Fitting a minibinder to a DksA/TraR zinc finger

How can a small helical protein grip a surface where oily side chains lie among charged and polar ones? It has to cover the greasy patches without leaving polar groups stranded, cut off from water and lacking a partner. That is the problem posed by this site, a mix of helices and loops on a DksA/TraR C4-type zinc finger domain-containing protein from Pseudomonadota.

The target sequence: MTPEKIERFRALIETRLEEVSRAMGEASANAGAVMLGQSSVGRLSRMDAMQQQAMASGLRAALQRERLRLAAARTRLGNGTLGVCCQCGAAIAKLRLENDPGAPFCADCQENLELSR

The starting binder, 71 residues long: PSKEELLKMREEIKEGLRKEKRKGLREVRKNAKEHPESGITLDQVTDIMLFIIAGYTKMEQKVNEIFDKLL

Backbone model:
Amino acid sequence: MTPEKIERFRALIETRLEEVSRAMGEASANAGAVMLGQSSVGRLSRMDAMQQQAMASGLRAALQRERLRLAAARTRLGNGTLGVCCQCGAAIAKLRLENDPGAPFCADCQENLELSR
Amino acid sequence: PSKEELLKMREEIKEGLRKEKRKGLREVRKNAKEHPESGITLDQVTDIMLFIIAGYTKMEQKVNEIFDKLL
């Protein structure tokens, strides 16, 4: 991978990490607004509040997973192994990596994982 | 040991770590397939695999740091 490509992927990964951090901040603000609403009115449906909290928790878990994926990709970039499938060692297709620099697997290994569970 | 020998040792250690990573990822998938009664979800399997990948990636980084001090 050329120094120019390395810097392009670094910038892309850092941009995606900033987007995730921003989304996590918005998710926390929304969860705070739900809790404030419960406090303020006292009679809001407990079922509606629990559903809102469950959705917020699920979104937060998904965002944390994305952050882990991107941070590990950043480290792989520094080690010179970004674009090598973590499962089989084959090259990850350039277009796939450009669309998702956090991808740890080639398309075949990712598909196999999704099909098996 | 010479600089060339140290560079070769570093790459051999890193390749060994990559092989162990791939083996561990296969074992997680195999265990999930063989024990459907566990109720483990695709998301949970994915999380375990990402944790393994991150751990081995950090170990490779540490190997680089150690050898940078020797070189």

Every structure here is computed, and every verdict on binding is inferred from those structures rather than measured. Each trial mutates the baseline, meaning the best binder so far.

Q: What is the predicted verdict on K14R: tighter, looser, or the same binding?

A: Much tighter. In the binder's first helix, K14 only grazes the target's N79, whereas arginine hydrogen bonds to that residue's backbone, probably helped by its longer reach. Although binder R22 loses a backbone hydrogen bond to target Q87, K14R enters the baseline.

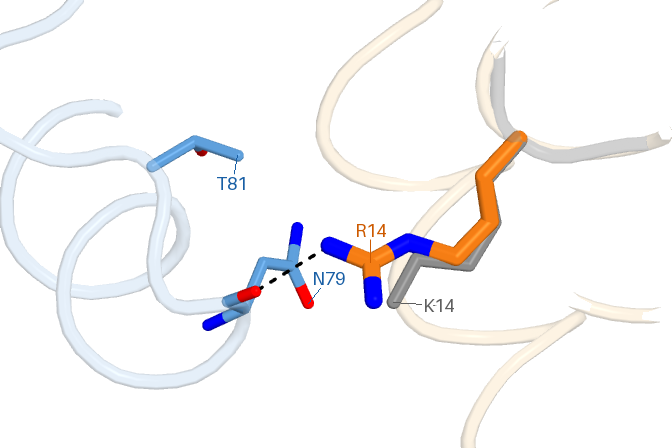
K14R near target N79 and T81, with the old side chain gray, the new one orange and target residues blue. The close-ups each come from a single predicted structure, whose polar contacts are dashed; the text follows the consensus of the predictions, so the two can differ.

Q: Plainly, is R29Y expected to help or harm binding?

A: It harms predicted binding greatly. R29, in the first helix, rests against target L113, and with tyrosine there is no reliable bound model. A rigid ring may be a poor substitute for a flexible, charged chain.

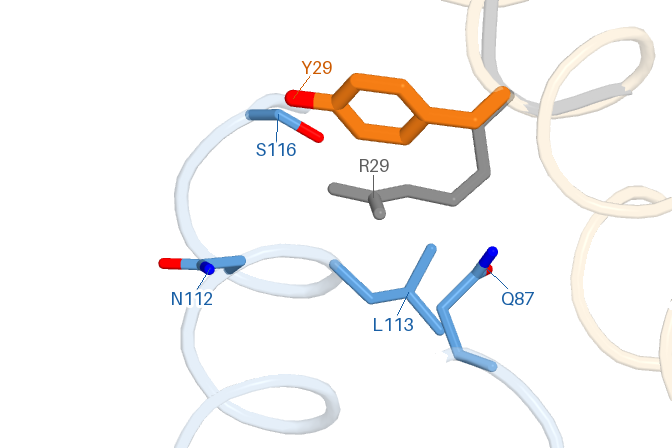
R29Y overlaid on the baseline pose, near target Q87 and L113.

Q: Does R18H+D47N+L50K improve modelled binding?

A: No, it makes it far worse. In the baseline, R18 brushes target T81, while second-helix D47 forms a salt bridge with target R65 and L50 lies against target R65 and R69. The variant's placement is uncertain. Removing an acid and adding a lysine near these arginines could cause repulsion, but no mutation is isolated.

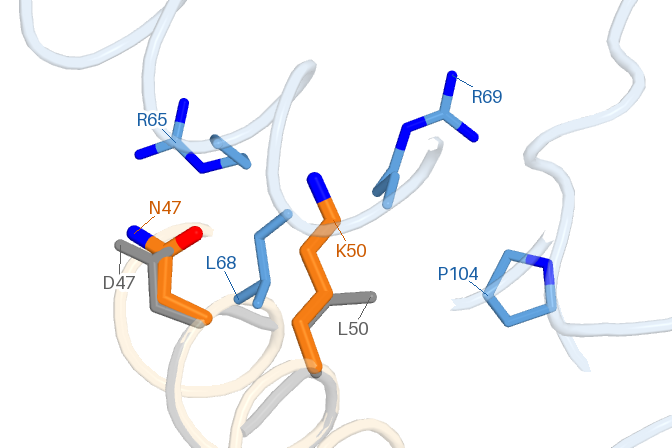
L50K and D47N overlaid on the baseline pose, near target R65 and R69.

Q: Is predicted binding tighter, looser, or the same with R22H?

A: Much looser. First-helix R22 lies along the target's loop at Q87 and C88. Histidine yields no dependable pose, perhaps because it lacks arginine's length and steady charge.

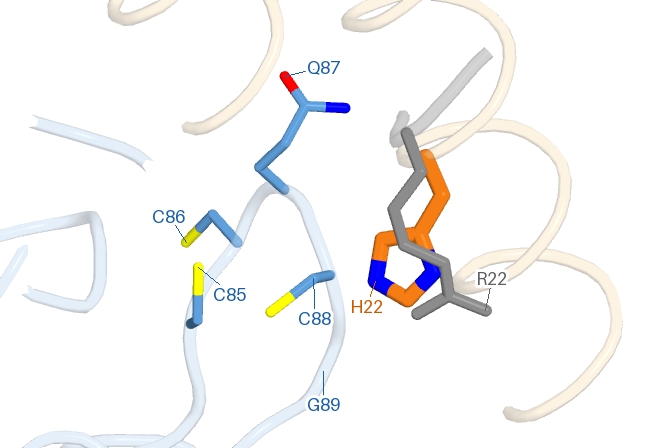
R22H beside target Q87 and C88.

Q: Does Q61Y help or harm computed binding?

A: It harms it badly. Q61, in the second helix, touches target T75. The tyrosine variant cannot be placed with confidence, so crowding by the ring is only a guess.

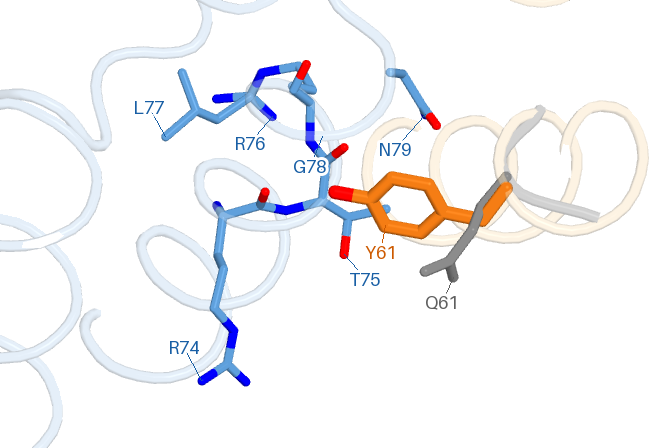
Q61Y overlaid on the baseline pose, near target T75 and N79.

Q: Does R26H+R29F+T41E improve predicted binding?

A: No, it becomes much worse. Beforehand, R26 skims target Q87, R29 meets target L113, and T41, in a binder loop, has no lasting contact. Afterward, no trustworthy complex emerges, and the three effects cannot be separated.

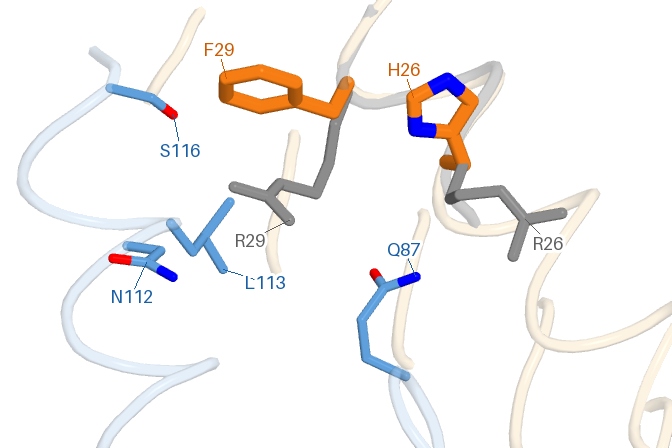
R29F and R26H overlaid on the baseline pose, near target Q87 and L113.

Q: What is the modelled verdict on K21L: tighter, looser, or the same?

A: Tighter. Both side chains at this first-helix position press against target C86, but leucine presumably suits the fairly nonpolar cysteine better because it brings no charge to bury. Binder E60 also gains contact with target N79. K21L joins K14R in the baseline.

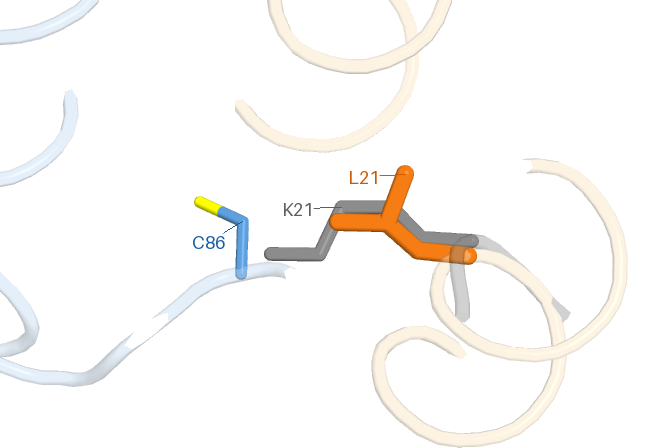
K21L beside target C86.

Q: Is R26I a help or a harm to predicted binding?

A: A large harm. R26, in the first helix, only just reaches target Q87, yet isoleucine leaves the binding mode unresolved. So faint a contact does not explain the result.

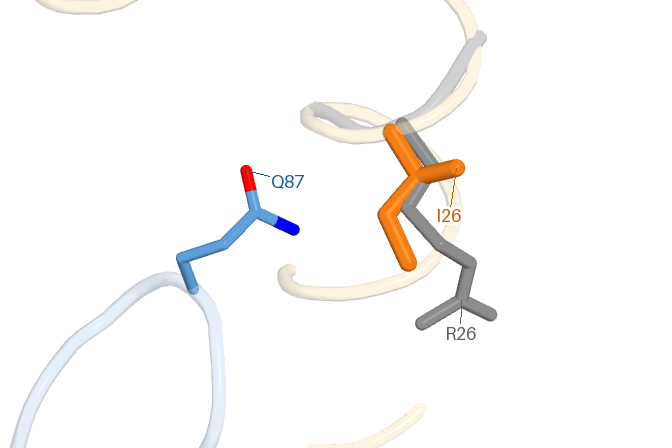
R26I overlaid on the baseline pose, near target Q87.

Q: Does R29L+F51E+T57N improve computed binding?

A: No, it makes it far worse. R29 normally meets target L113, and F51 grazes target L68. Second-helix T57 nestles against target T75 and R76, with a backbone hydrogen bond to N79. Without a reliable new pose, the damaging change remains unknown.

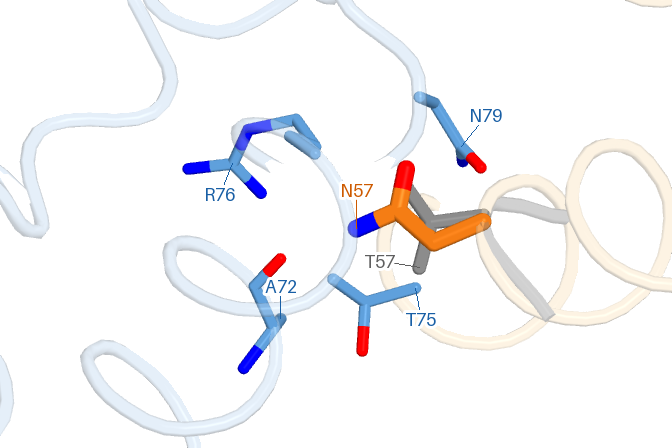
T57N overlaid on the baseline pose, near target T75, R76 and N79.

Q: With L25F+R29L+V45I, is expected binding tighter, looser, or the same?

A: Far looser. In the baseline, L25 covers target C86 and Q87, while R29 and, marginally, V45 touch target L113. The variant has no convincing placement, suggesting that extra hydrophobic bulk is not enough here.

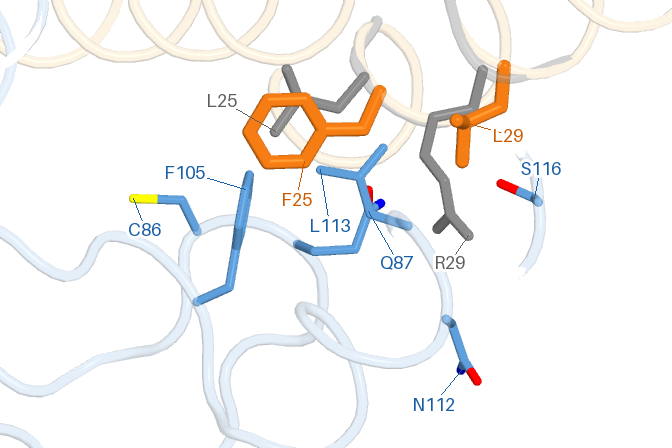
R29L and L25F overlaid on the baseline pose, near target C86, Q87 and L113.

Q: Does R18S+R29Q+K58A help or harm modelled binding?

A: It harms it severely. Binder Q29 keeps the contact with target L113 and hydrogen bonds to target Q87. However, S18 loses the light touch on target T81, and binder position 58 has no steady partner either way. Removing three positive charges might matter, but the contacts hardly account for the drop.

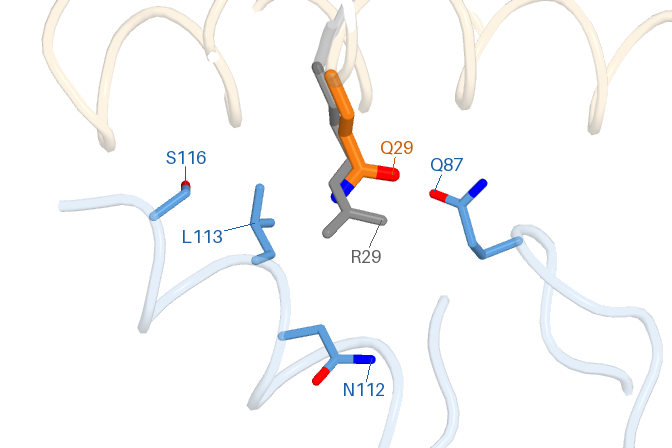
R29Q beside target Q87 and L113.

Q: Does R18Y+R22Q+A54S improve predicted binding?

A: No, it is much worse. Y18 hydrogen bonds to the target backbone at C85 and G89 and leans on C86 and G89. Q22 gains hydrogen bonds to target Q87 but leaves C88, and S54 loses faint contacts with target L68 and A72. Elsewhere, binder F51 settles against target L68, and binder E60 hydrogen bonds to target N79. The added contacts leave the loss unexplained, a reminder that a busier interface need not be a better one.

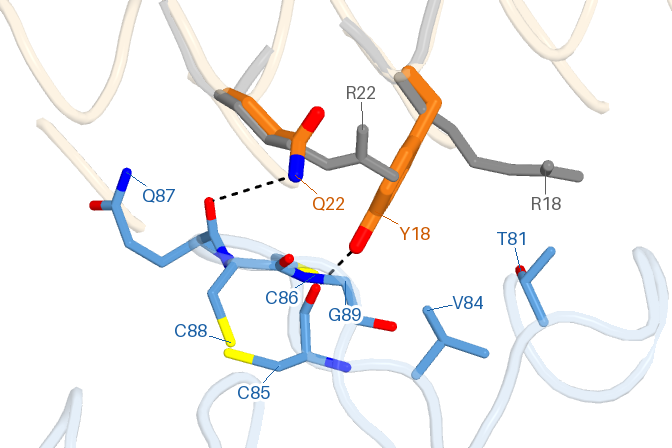
R22Q and R18Y beside target C85, Q87 and G89.

Q: What is the computed verdict on R22H+L25M+A54Q: tighter, looser, or the same?

A: Much looser. R22 and L25 originally line the target's C86 to C88 stretch, and A54 lies close to target L68 and A72. The new arrangement is uncertain. R22H already fares poorly alone, so this says little about its companions.

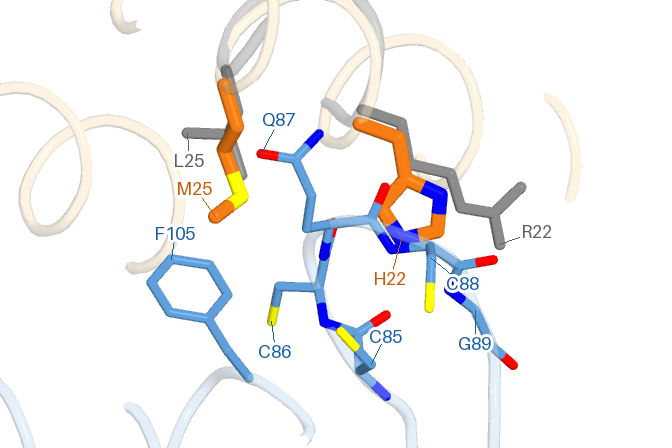
R22H and L25M overlaid on the baseline pose, near target C86, Q87 and C88.

Q: Plainly, does R14F+D43F+F51Q help or harm predicted binding?

A: It harms it greatly. R14 bonds to the backbone of target N79, while D43 and F51 skim target R65 and L68, respectively. A phenylalanine side chain cannot donate R14's hydrogen bond, which may contribute, but there is no dependable pose to check.

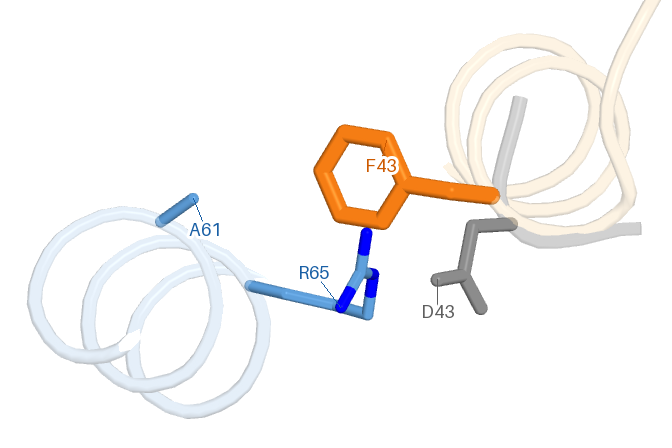
D43F overlaid on the baseline pose, near target A61 and R65.

Q: Does L25F alone improve modelled binding?

A: No, it makes it far worse. This first-helix leucine fits against target C86 and Q87, whereas phenylalanine gives no credible complex. Both are hydrophobic, so size or shape probably matters.

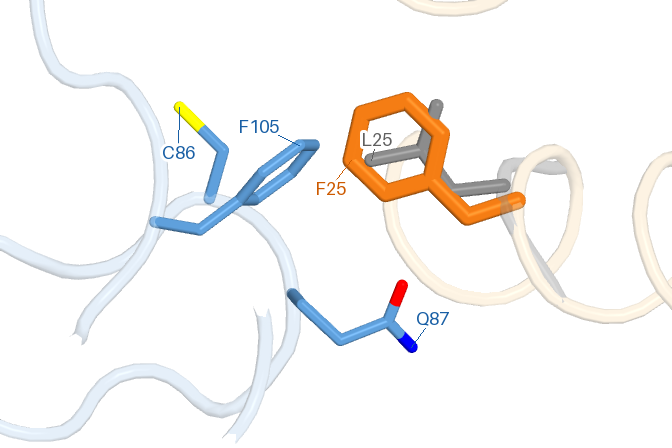
L25F beside target C86, Q87 and F105.

Q: Is predicted binding tighter, looser, or the same with A32Y+L50Y+F51R?

A: Tighter. Where A32 has no steady contact, first-helix Y32 lies against target L113 and R117, with a backbone hydrogen bond to the latter. In the second helix, Y50 keeps leucine's contacts with target R65 and R69 and adds L68 and P104, while R51 rests more fully on target L68 than F51 does. Binder R29 gains contact with target Q87 and a hydrogen bond to the backbone of C109, and binder K33 reaches target S116. The salt bridge from binder D47 to target R65 is lost. Broader packing plausibly outweighs that loss, though no single mutation can take the credit. All three are kept.

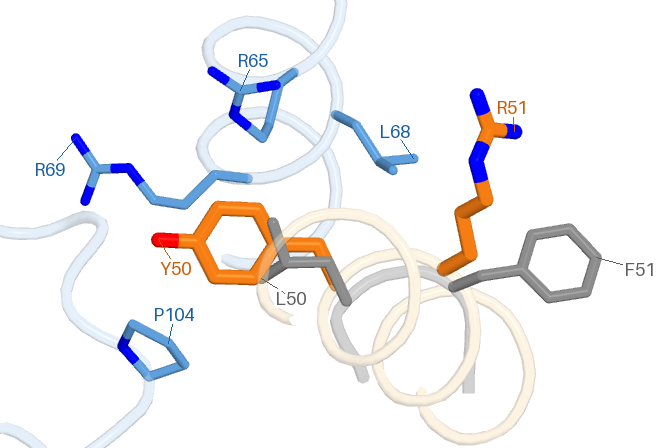
L50Y and F51R beside target R65, L68, R69 and P104.

The best design carries K14R+K21L+A32Y+L50Y+F51R. Its interface is modelled with confidence, and it is predicted to bind far better than the start.

Its sequence: PSKEELLKMREEIREGLRKELRKGLREVRKNYKEHPESGITLDQVTDIMYRIIAGYTKMEQKVNEIFDKLL

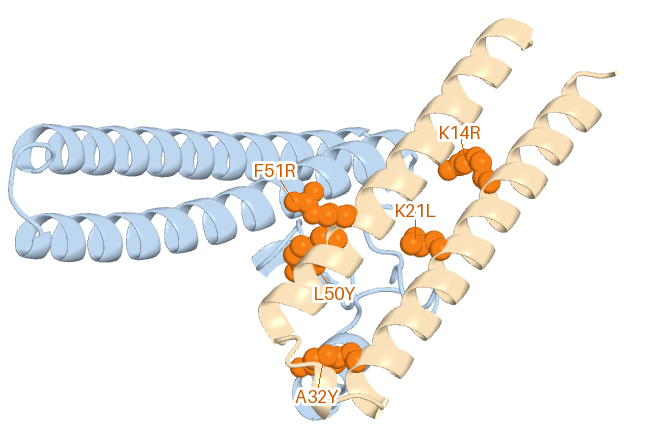
The final complex, with the target pale blue, the binder pale orange and the mutated side chains as orange spheres.

So what does this target want? On the binder's first helix, the predictions favor arginine at 14 to reach the backbone of target N79, and leucines at 21 and 25 over target C86. They also favor keeping arginine at 22 beside target Q87 and C88, at 29 between target Q87 and L113, and, for unclear reasons, at 26.

They favor Y32, Y50 and R51 as a set, placing broad side chains against the target's leucines and arginines. Binder M49 and I53, never varied, supply hydrophobic contact around target F105, while polar T57 and Q61 on the binder meet target T75.

The predictions disfavor rings at binder positions 22, 25, 29 and 61, and isoleucine at 26. They also warn against assuming that a lightly touching residue is free to change, or that extra hydrogen bonds guarantee a gain.